# Single swaps in a minibinder against a Bacillota thioredoxin family protein

The target is a thioredoxin family protein from Bacillota.

Target sequence: MAKRKVKRKRKLLYFMASWCGPCKHLREYYFDGLAAVFPGQVDFIDAEREPELARFYKVARIPLIVFLENGKEVKRYDGSQNFGFEEFEKFLMEGEANDNDKKNAENING

Starting minibinder sequence: GDDDDYENATVTIDLAKVKAKGFTLEKDKAIPRNGVKSVEVLSDDGKTLRLRLRVKKSATKVQMLLRFRNPDTKFVRYVPVKATRDGNRFVQ

Co-folded model of the target and the binder:
Amino acid sequence: MAKRKVKRKRKLLYFMASWCGPCKHLREYYFDGLAAVFPGQVDFIDAEREPELARFYKVARIPLIVFLENGKEVKRYDGSQNFGFEEFEKFLMEGEANDNDKKNAENING
Amino acid sequence: GDDDDYENATVTIDLAKVKAKGFTLEKDKAIPRNGVKSVEVLSDDGKTLRLRLRVKKSATKVQMLLRFRNPDTKFVRYVPVKATRDGNRFVQ
Repeated sequence: MAKRKVKRKRKLLYFMASWCGPCKHLREYYFDGLAAVFPGQVDFIDAEREPELARFYKVARIPLIVFLENGKEVKRYDGSQNFGFEEFEKFLMEGEANDNDKKNAENING
Repeated sequence: GDDDDYENATVTIDLAKVKAKGFTLEKDKAIPRNGVKSVEVLSDDGKTLRLRLRVKKSATKVQMLLRFRNPDTKFVRYVPVKATRDGNRFVQ
């Protein structure tokens, strides 16, 4: 695994609330599994229990997924867009495979 | 090398238990993590899915995220798998 690349710390913030049925469904359907295979890289945030974070990210509607790179928001997804789940996986994997852009799948073995 | 640290193992998945009965694994969409290098399908009889894993010899646990598709409805289901080593097998 000779990677001579810029490592980018990438995380997803998943904003939800206990009363949000769609939030709980989407979490169970996909994001719990994603968090399990990318430990420490998917944070589930209850917008009512974390009002300062919700305010900082200007959370207006949930579920909301914020893409962080080195602690800075680079993208967000509000759940209504036509957005493939593969984009979350790719985002989390790409920070460590710069020279291996030709072999995107190898990030899985890291 | 890398291959010296890896060996073949198996894991068996009860498709009903993971709510994937009637679904087919999309093996190219699997995300093997935590010591798993690759995943291959050995058999799928519609009830039981058997996978061949390339795993680190030192691994006592494996994790992967599997993607299943219902060929009739096209609906996708994601299945996280966590299993513990038992000899040449991993069990859920």

All structures and binding outcomes described here are computed predictions, not measurements.

## Trial 1: R33L

The first swap puts leucine in place of binder Arg33, a strand 2 residue that lies against target Val37 and Phe38 and hydrogen-bonds to the Val37 backbone. It is predicted to impair binding severely, and no reliable complex emerges. Leucine could offer nonpolar contact, but it lacks arginine's reach and hydrogen-bonding group, which probably matter here.

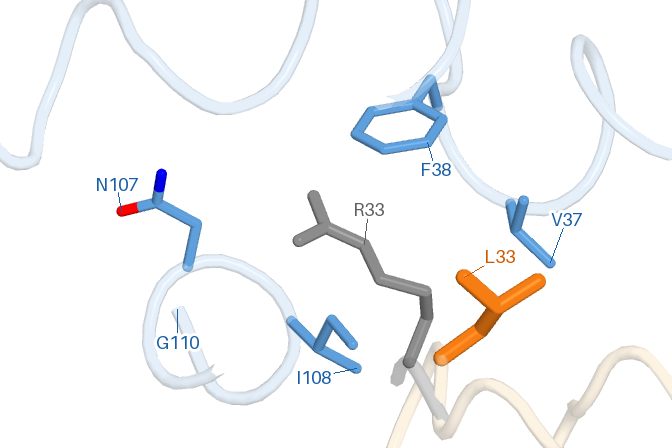
R33L near target Val37 and Phe38, with the old side chain in gray, the new one in orange and target residues in blue. The close-ups each come from a single predicted structure, whose polar contacts are dashed; the text counts only contacts that most of the models share.

## Trial 2: Y78R

Binder Tyr78, on strand 6, rests against target Tyr29, Tyr30 and Phe85. With arginine in its place, the design comes out far behind in the prediction and cannot be placed on the target with confidence. A long, charged side chain is likely a poor match for this aromatic patch.

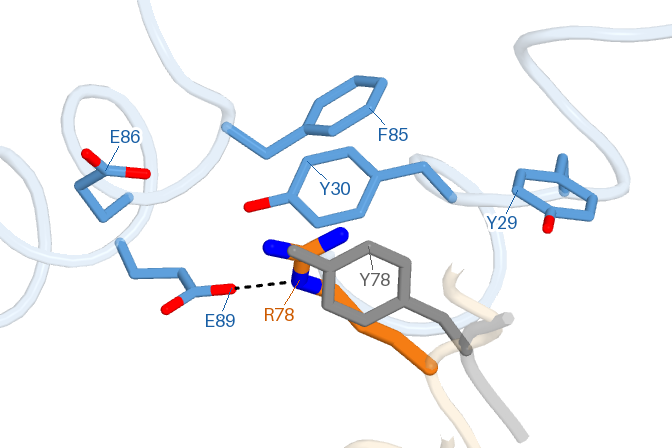
Y78R with target Tyr29, Tyr30, Phe85, Glu86 and Glu89.

## Trial 3: R77L

This swap introduces leucine at binder Arg77, a strand 6 residue that only grazes target Tyr29. It is expected to hurt greatly, leaving the binding mode uncertain. So light a contact does not account for the size of the loss.

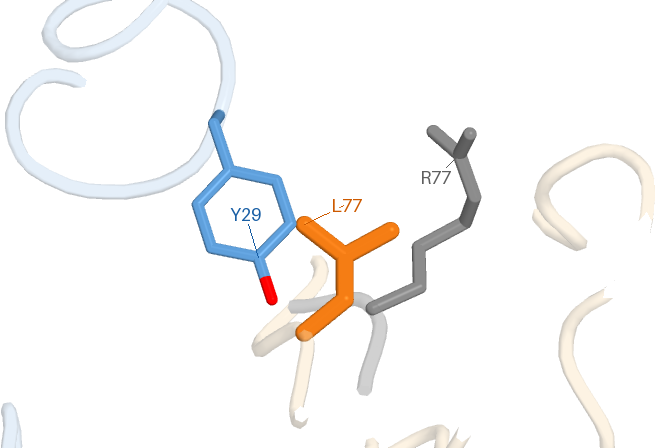
R77L beside target Tyr29.

## Trial 4: M64L

Binder Met64, on strand 5, makes marginal contact with target Val37. Replacing it with leucine is predicted to diminish binding sharply, and the model finds no dependable arrangement of the two proteins. The contacts offer little explanation, although a branched side chain may fit less well within the binder than flexible methionine does.

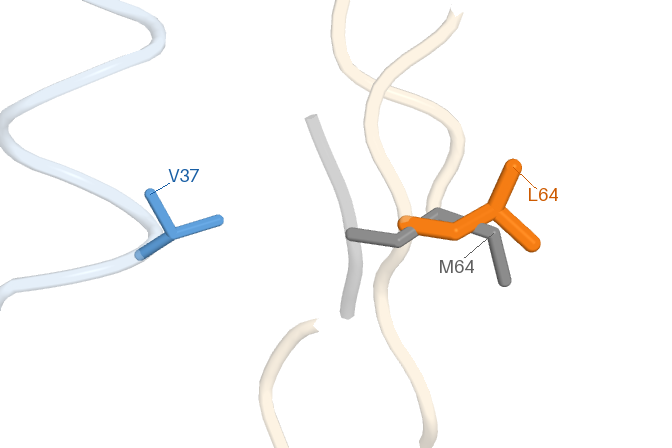
M64L beside target Val37.

## Trial 5: V36I

Binder Val36 sits in a loop and has no consistent contact with the target. Lengthening it to isoleucine puts the design far behind in the prediction, without a credible docked position. No direct interaction explains this, so any structural effect is presumably indirect.

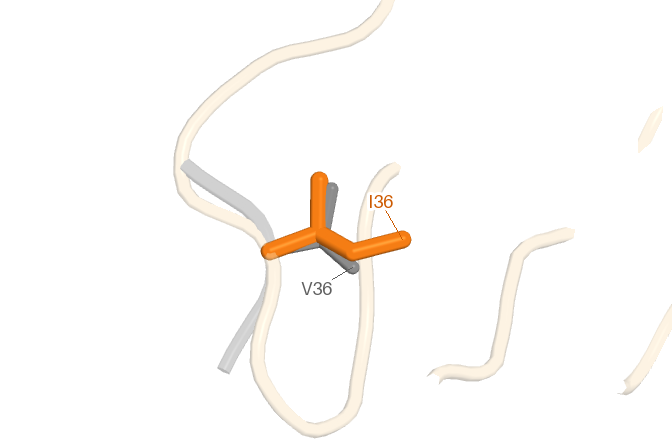
V36I, with no target residue close enough to be drawn.

## Trial 6: P32L

Leucine replaces binder Pro32, which lies on strand 2 between Ile31 and Arg33 and makes no lasting target contact. The swap is predicted to improve binding, and the variant becomes the parent sequence.

Leu32 has no regular contact either, but the binder shifts on the target, and its Arg33 now forms a salt bridge with target Glu96. Proline restricts the backbone and lacks an amide hydrogen, so removing it may let the strand present the neighboring side chains more favorably.

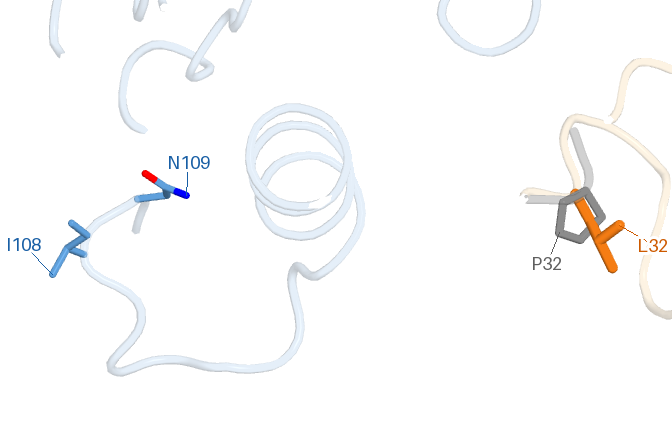
P32L with target Ile108 and Asn109.

## Trial 7: R33K

In the parent sequence, Arg33 touches target Val37 and Phe38, hydrogen-bonds to the Val37 backbone and pairs with Glu96. A swap to lysine is expected to hurt, so arginine stays.

Lys33 retains all of these interactions, and the contacts alone do not explain the decline. Arginine's broad guanidinium group may serve a backbone carbonyl and a carboxylate together more easily than lysine's compact amino group can.

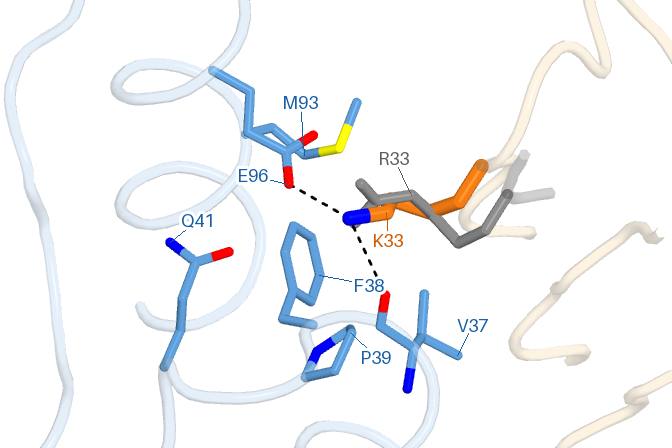
R33K with target Val37, Phe38, Met93 and Glu96.

## Trial 8: Y78I

This trial places isoleucine at binder Tyr78, whose ring still meets target Tyr29, Tyr30 and Phe85. The prediction shows a large drop in binding and no trustworthy complex. Nonpolar character is apparently not enough here. Isoleucine branches next to the backbone, and that bulk may obstruct the strand's approach to the target's rings.

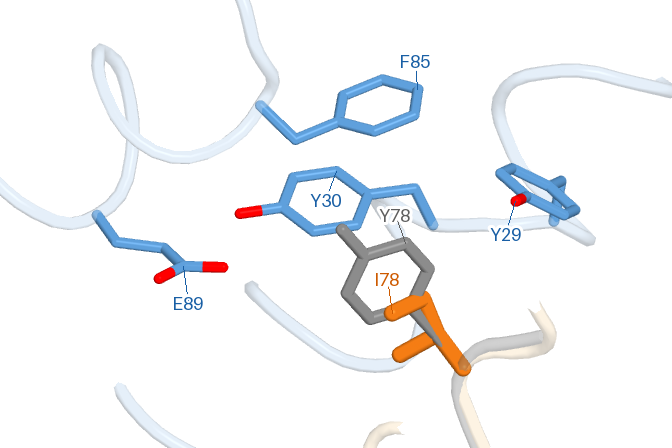
Y78I with target Tyr29, Tyr30, Phe85 and Glu89.

## Trial 9: K82Q

Binder Lys82, farther along strand 6, has no persistent target contact in the parent sequence. Exchanging it for glutamine leaves predicted binding essentially unchanged, and the swap is not kept. Gln82 does reach target Ala36 and hydrogen-bonds to its backbone. At the rim of the interface, such a bond may do little more than replace one made to water.

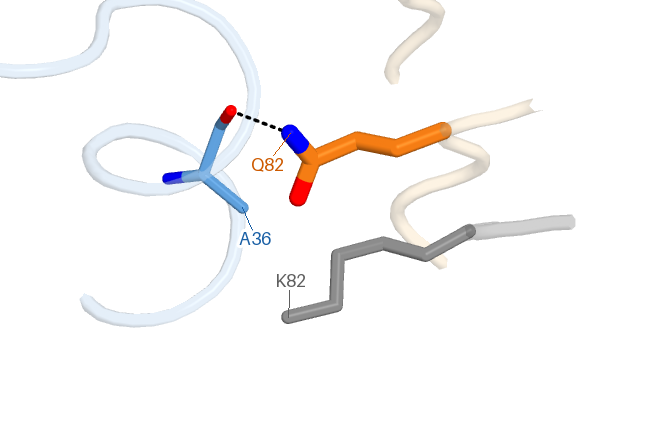
K82Q beside target Ala36.

## Trial 10: I31Y

Binder Ile31, on strand 2, sits against target Val37, Phe38 and Glu89. Tyrosine at this position is predicted to impair binding heavily, and the binder's placement becomes unreliable. The space beside target Phe38 is probably too confined for a large, rigid ring.

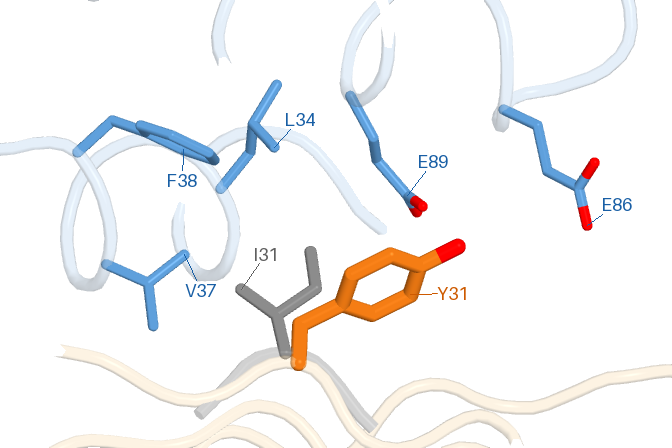
I31Y with target Leu34, Val37, Phe38, Glu86 and Glu89.

## Trial 11: R33P

Proline takes the place of binder Arg33, which spans target Val37, Phe38 and Glu96. This design comes out far behind in the prediction, with no well-defined binding mode. Proline cannot supply the side-chain hydrogen bond or the salt bridge, and it may also distort strand 2.

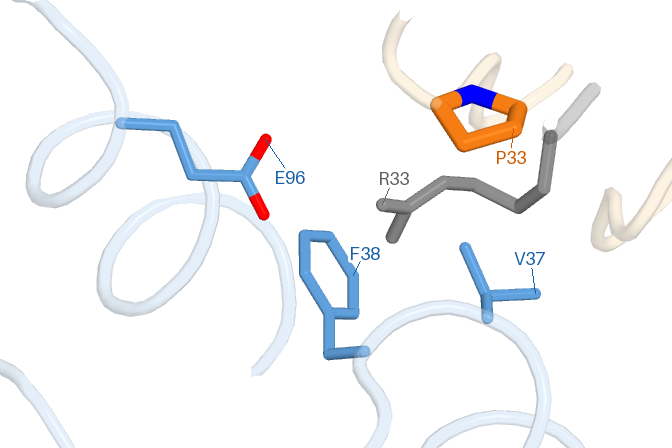
R33P with target Val37, Phe38 and Glu96.

## Trial 12: R33Q

Here the same arginine, with its links to the target's Val37 backbone and Glu96, gives way to glutamine. The swap is expected to hurt badly, and no convincing complex forms in the model. Glutamine can donate hydrogen bonds but is shorter and uncharged, which suggests that polarity alone does not satisfy this site.

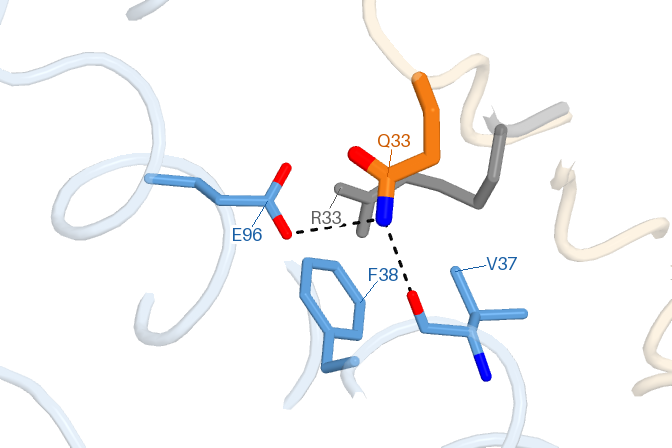
R33Q with target Val37, Phe38 and Glu96.

## Trial 13: Y78A

Alanine replaces binder Tyr78, removing the ring that contacts target Tyr29, Tyr30 and Phe85. The swap is predicted to boost binding and joins P32L in the parent sequence.

The binder repositions. Ala78 touches target Tyr30 and forms a backbone-to-backbone hydrogen bond with Tyr29, while binder Val76 loses its own backbone bond to that residue. Binder Arg67 gains contact with target Phe85 and a salt bridge to Glu89, and binder Lys19 pairs with target Glu28. A small side chain probably lets strand 6 settle closer to the target, an adjustment that arginine and isoleucine would be too bulky to allow.

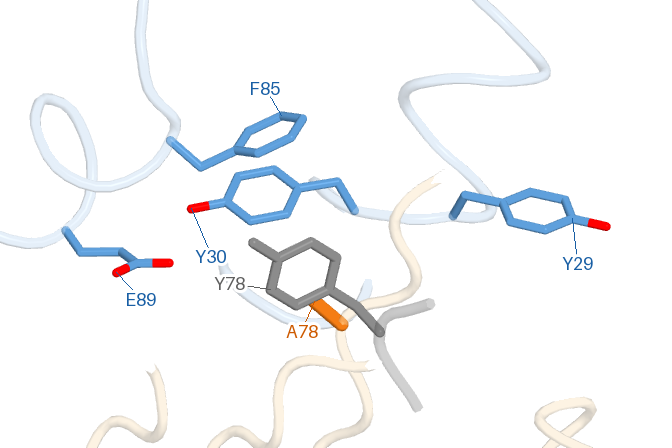
Y78A with target Tyr29, Tyr30, Phe85 and Glu89.

## Trial 14: R33W

In the new parent sequence, Arg33 still lies along target Val37 and Phe38 and bridges to Glu96. Swapping it for tryptophan is predicted to diminish binding greatly, and the model cannot settle on a docked position. The indole offers ample surface and a hydrogen-bond donor, but it is neutral and probably too wide and stiff to follow arginine's path.

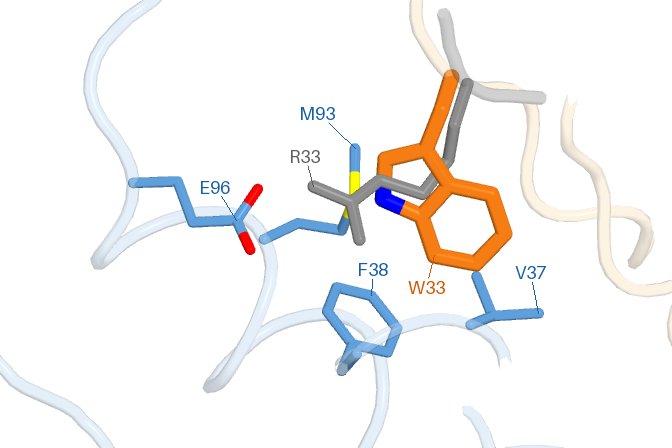
R33W with target Val37, Phe38, Met93 and Glu96.

## Trial 15: R33H

This trial substitutes histidine for binder Arg33, the partner of target Val37, Phe38 and Glu96. The variant falls far behind in the prediction, and its position on the target is in doubt. Histidine is short and mostly uncharged at neutral pH, so it is unlikely to reach the Val37 backbone while also pairing with Glu96.

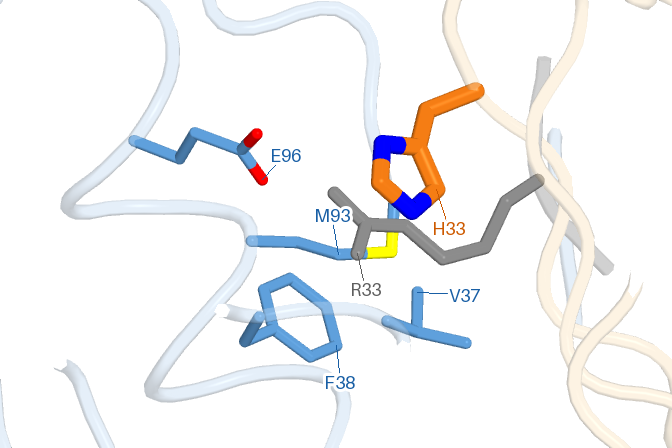
R33H with target Val37, Phe38, Met93 and Glu96.

## Trial 16: R67E

Binder Arg67, on strand 5, leans on target Phe85 and forms salt bridges with Glu86 and Glu89. Reversing its charge with glutamate is predicted to impair binding drastically, leaving no dependable complex. The likely cause is electrostatic, since a carboxylate facing these helical glutamates would turn attraction into repulsion.

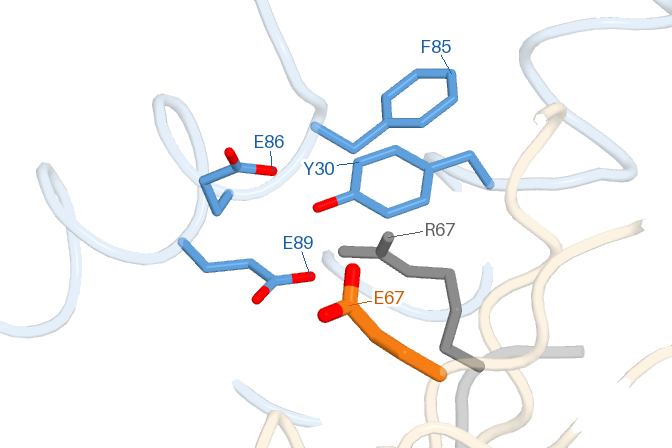
R67E with target Tyr30, Phe85, Glu86 and Glu89.

## Trial 17: I31V

Binder Ile31, which now touches target Phe38 and Glu89, is shortened to valine. This swap is expected to help, and it is carried forward.

Val31 keeps those contacts and adds target Met93, while binder Lys82 comes to rest against target Ala36. Valine preserves the branched, nonpolar shape that suits a strand, and its smaller size may permit a snugger fit. That reading agrees with the poor prediction for the much larger tyrosine.

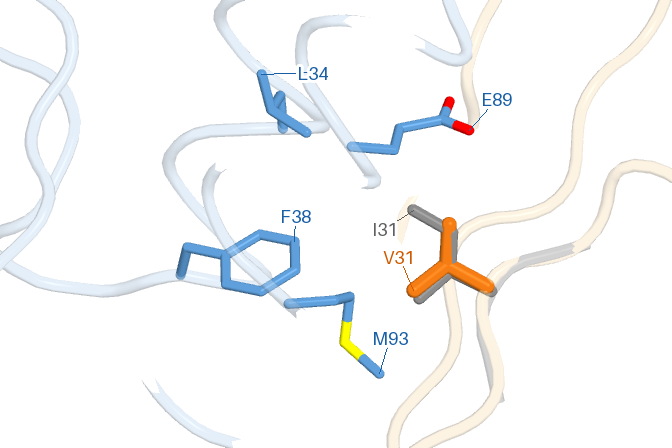
I31V with target Leu34, Phe38, Glu89 and Met93.

## Trial 18: A78S

Serine adds a hydroxyl to binder Ala78, which touches target Tyr30 and shares a backbone hydrogen bond with Tyr29. The design comes out behind in the prediction, so alanine is retained.

Ser78 preserves both interactions, but binder Lys82 loses its packing against target Ala36. The hydroxyl gains no evident partner, and shielding it from water beside an aromatic ring may be costly. The position appears to prefer a side chain that is nonpolar as well as small.

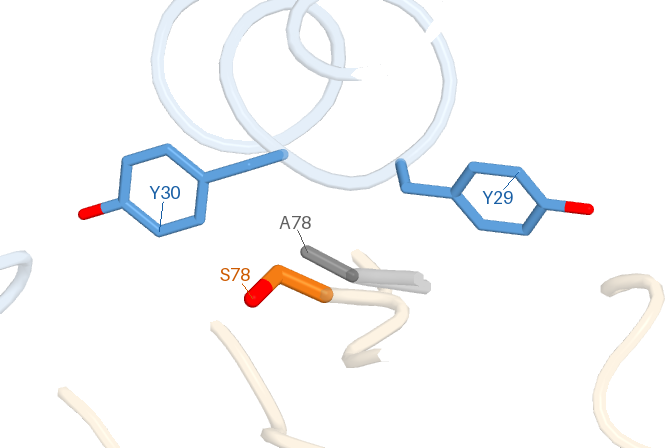
A78S with target Tyr29 and Tyr30.

## Trial 19: K82V

In the current parent sequence, Lys82 lies against target Ala36 and hydrogen-bonds to its backbone. Replacing it with valine is predicted to improve binding, and the swap is kept.

Val82 only brushes Ala36 and the hydrogen bond is gone, so the contacts do not explain the gain. Valine's preference for β-strands may steady strand 6. Together with the neutral result for glutamine, this suggests that a hydrogen bond to target Ala36 contributes little.

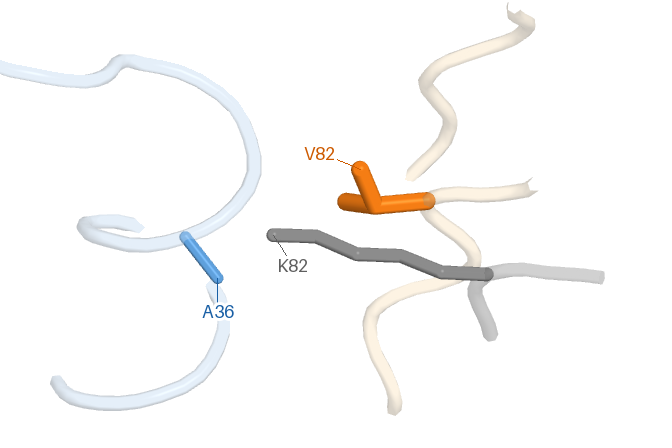
K82V beside target Ala36.

## The resulting design and the target's preferences

The best design overall carries I31V, P32L, Y78A and K82V. It comes out far ahead of the starting minibinder in the prediction, and its interface is modelled with confidence.

Final sequence: GDDDDYENATVTIDLAKVKAKGFTLEKDKAVLRNGVKSVEVLSDDGKTLRLRLRVKKSATKVQMLLRFRNPDTKFVRAVPVVATRDGNRFVQ

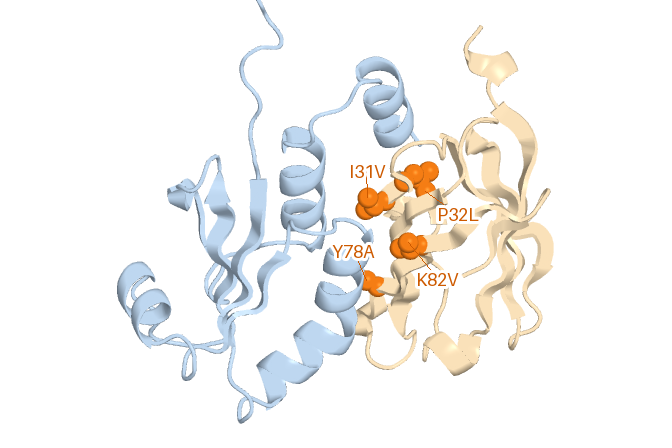
The whole final complex, with the target in pale blue, the binder in pale orange and side chains that differ from the start as orange spheres.

The predictions favor a binder that covers the target's nonpolar surface with modestly sized side chains and meets its glutamates with positive charge. Binder position 33 favors arginine, which contacts target Val37, Phe38 and Met93, hydrogen-bonds to the Val37 backbone and pairs with Glu96. Every replacement tried there is predicted to hurt, lysine least. Binder Arg67 similarly combines contact with target Phe85 and salt bridges to Glu86 and Glu89. Binder Arg77 ends up paired with target Glu28 and hydrogen-bonded to Tyr29. Binder Lys19 and Lys29 add salt bridges to target Glu28 and Glu86, respectively, though neither was varied.

At close-fitting sites, small nonpolar residues fare best in the predictions: valine at binder position 31, against target Phe38 and Met93, and alanine at 78, against target Tyr30 with its backbone bonded to Tyr29. Binder Leu65 and Pro80 cover the target helix around Gly33, while binder Phe75 and Val76 meet target His25 and Phe85, respectively, all without having been tested. Leucine at binder position 32 and valine at 82 are favored despite little or no target contact, possibly because they support their strands.

The predictions argue against a large ring at binder position 31, bulk or a hydroxyl at 78, a negative charge at 67 and the loss of arginine at 33 or 77. They also counsel caution with seemingly mild swaps at binder Val36 and Met64, where little contact with the target does not mean that change is tolerated.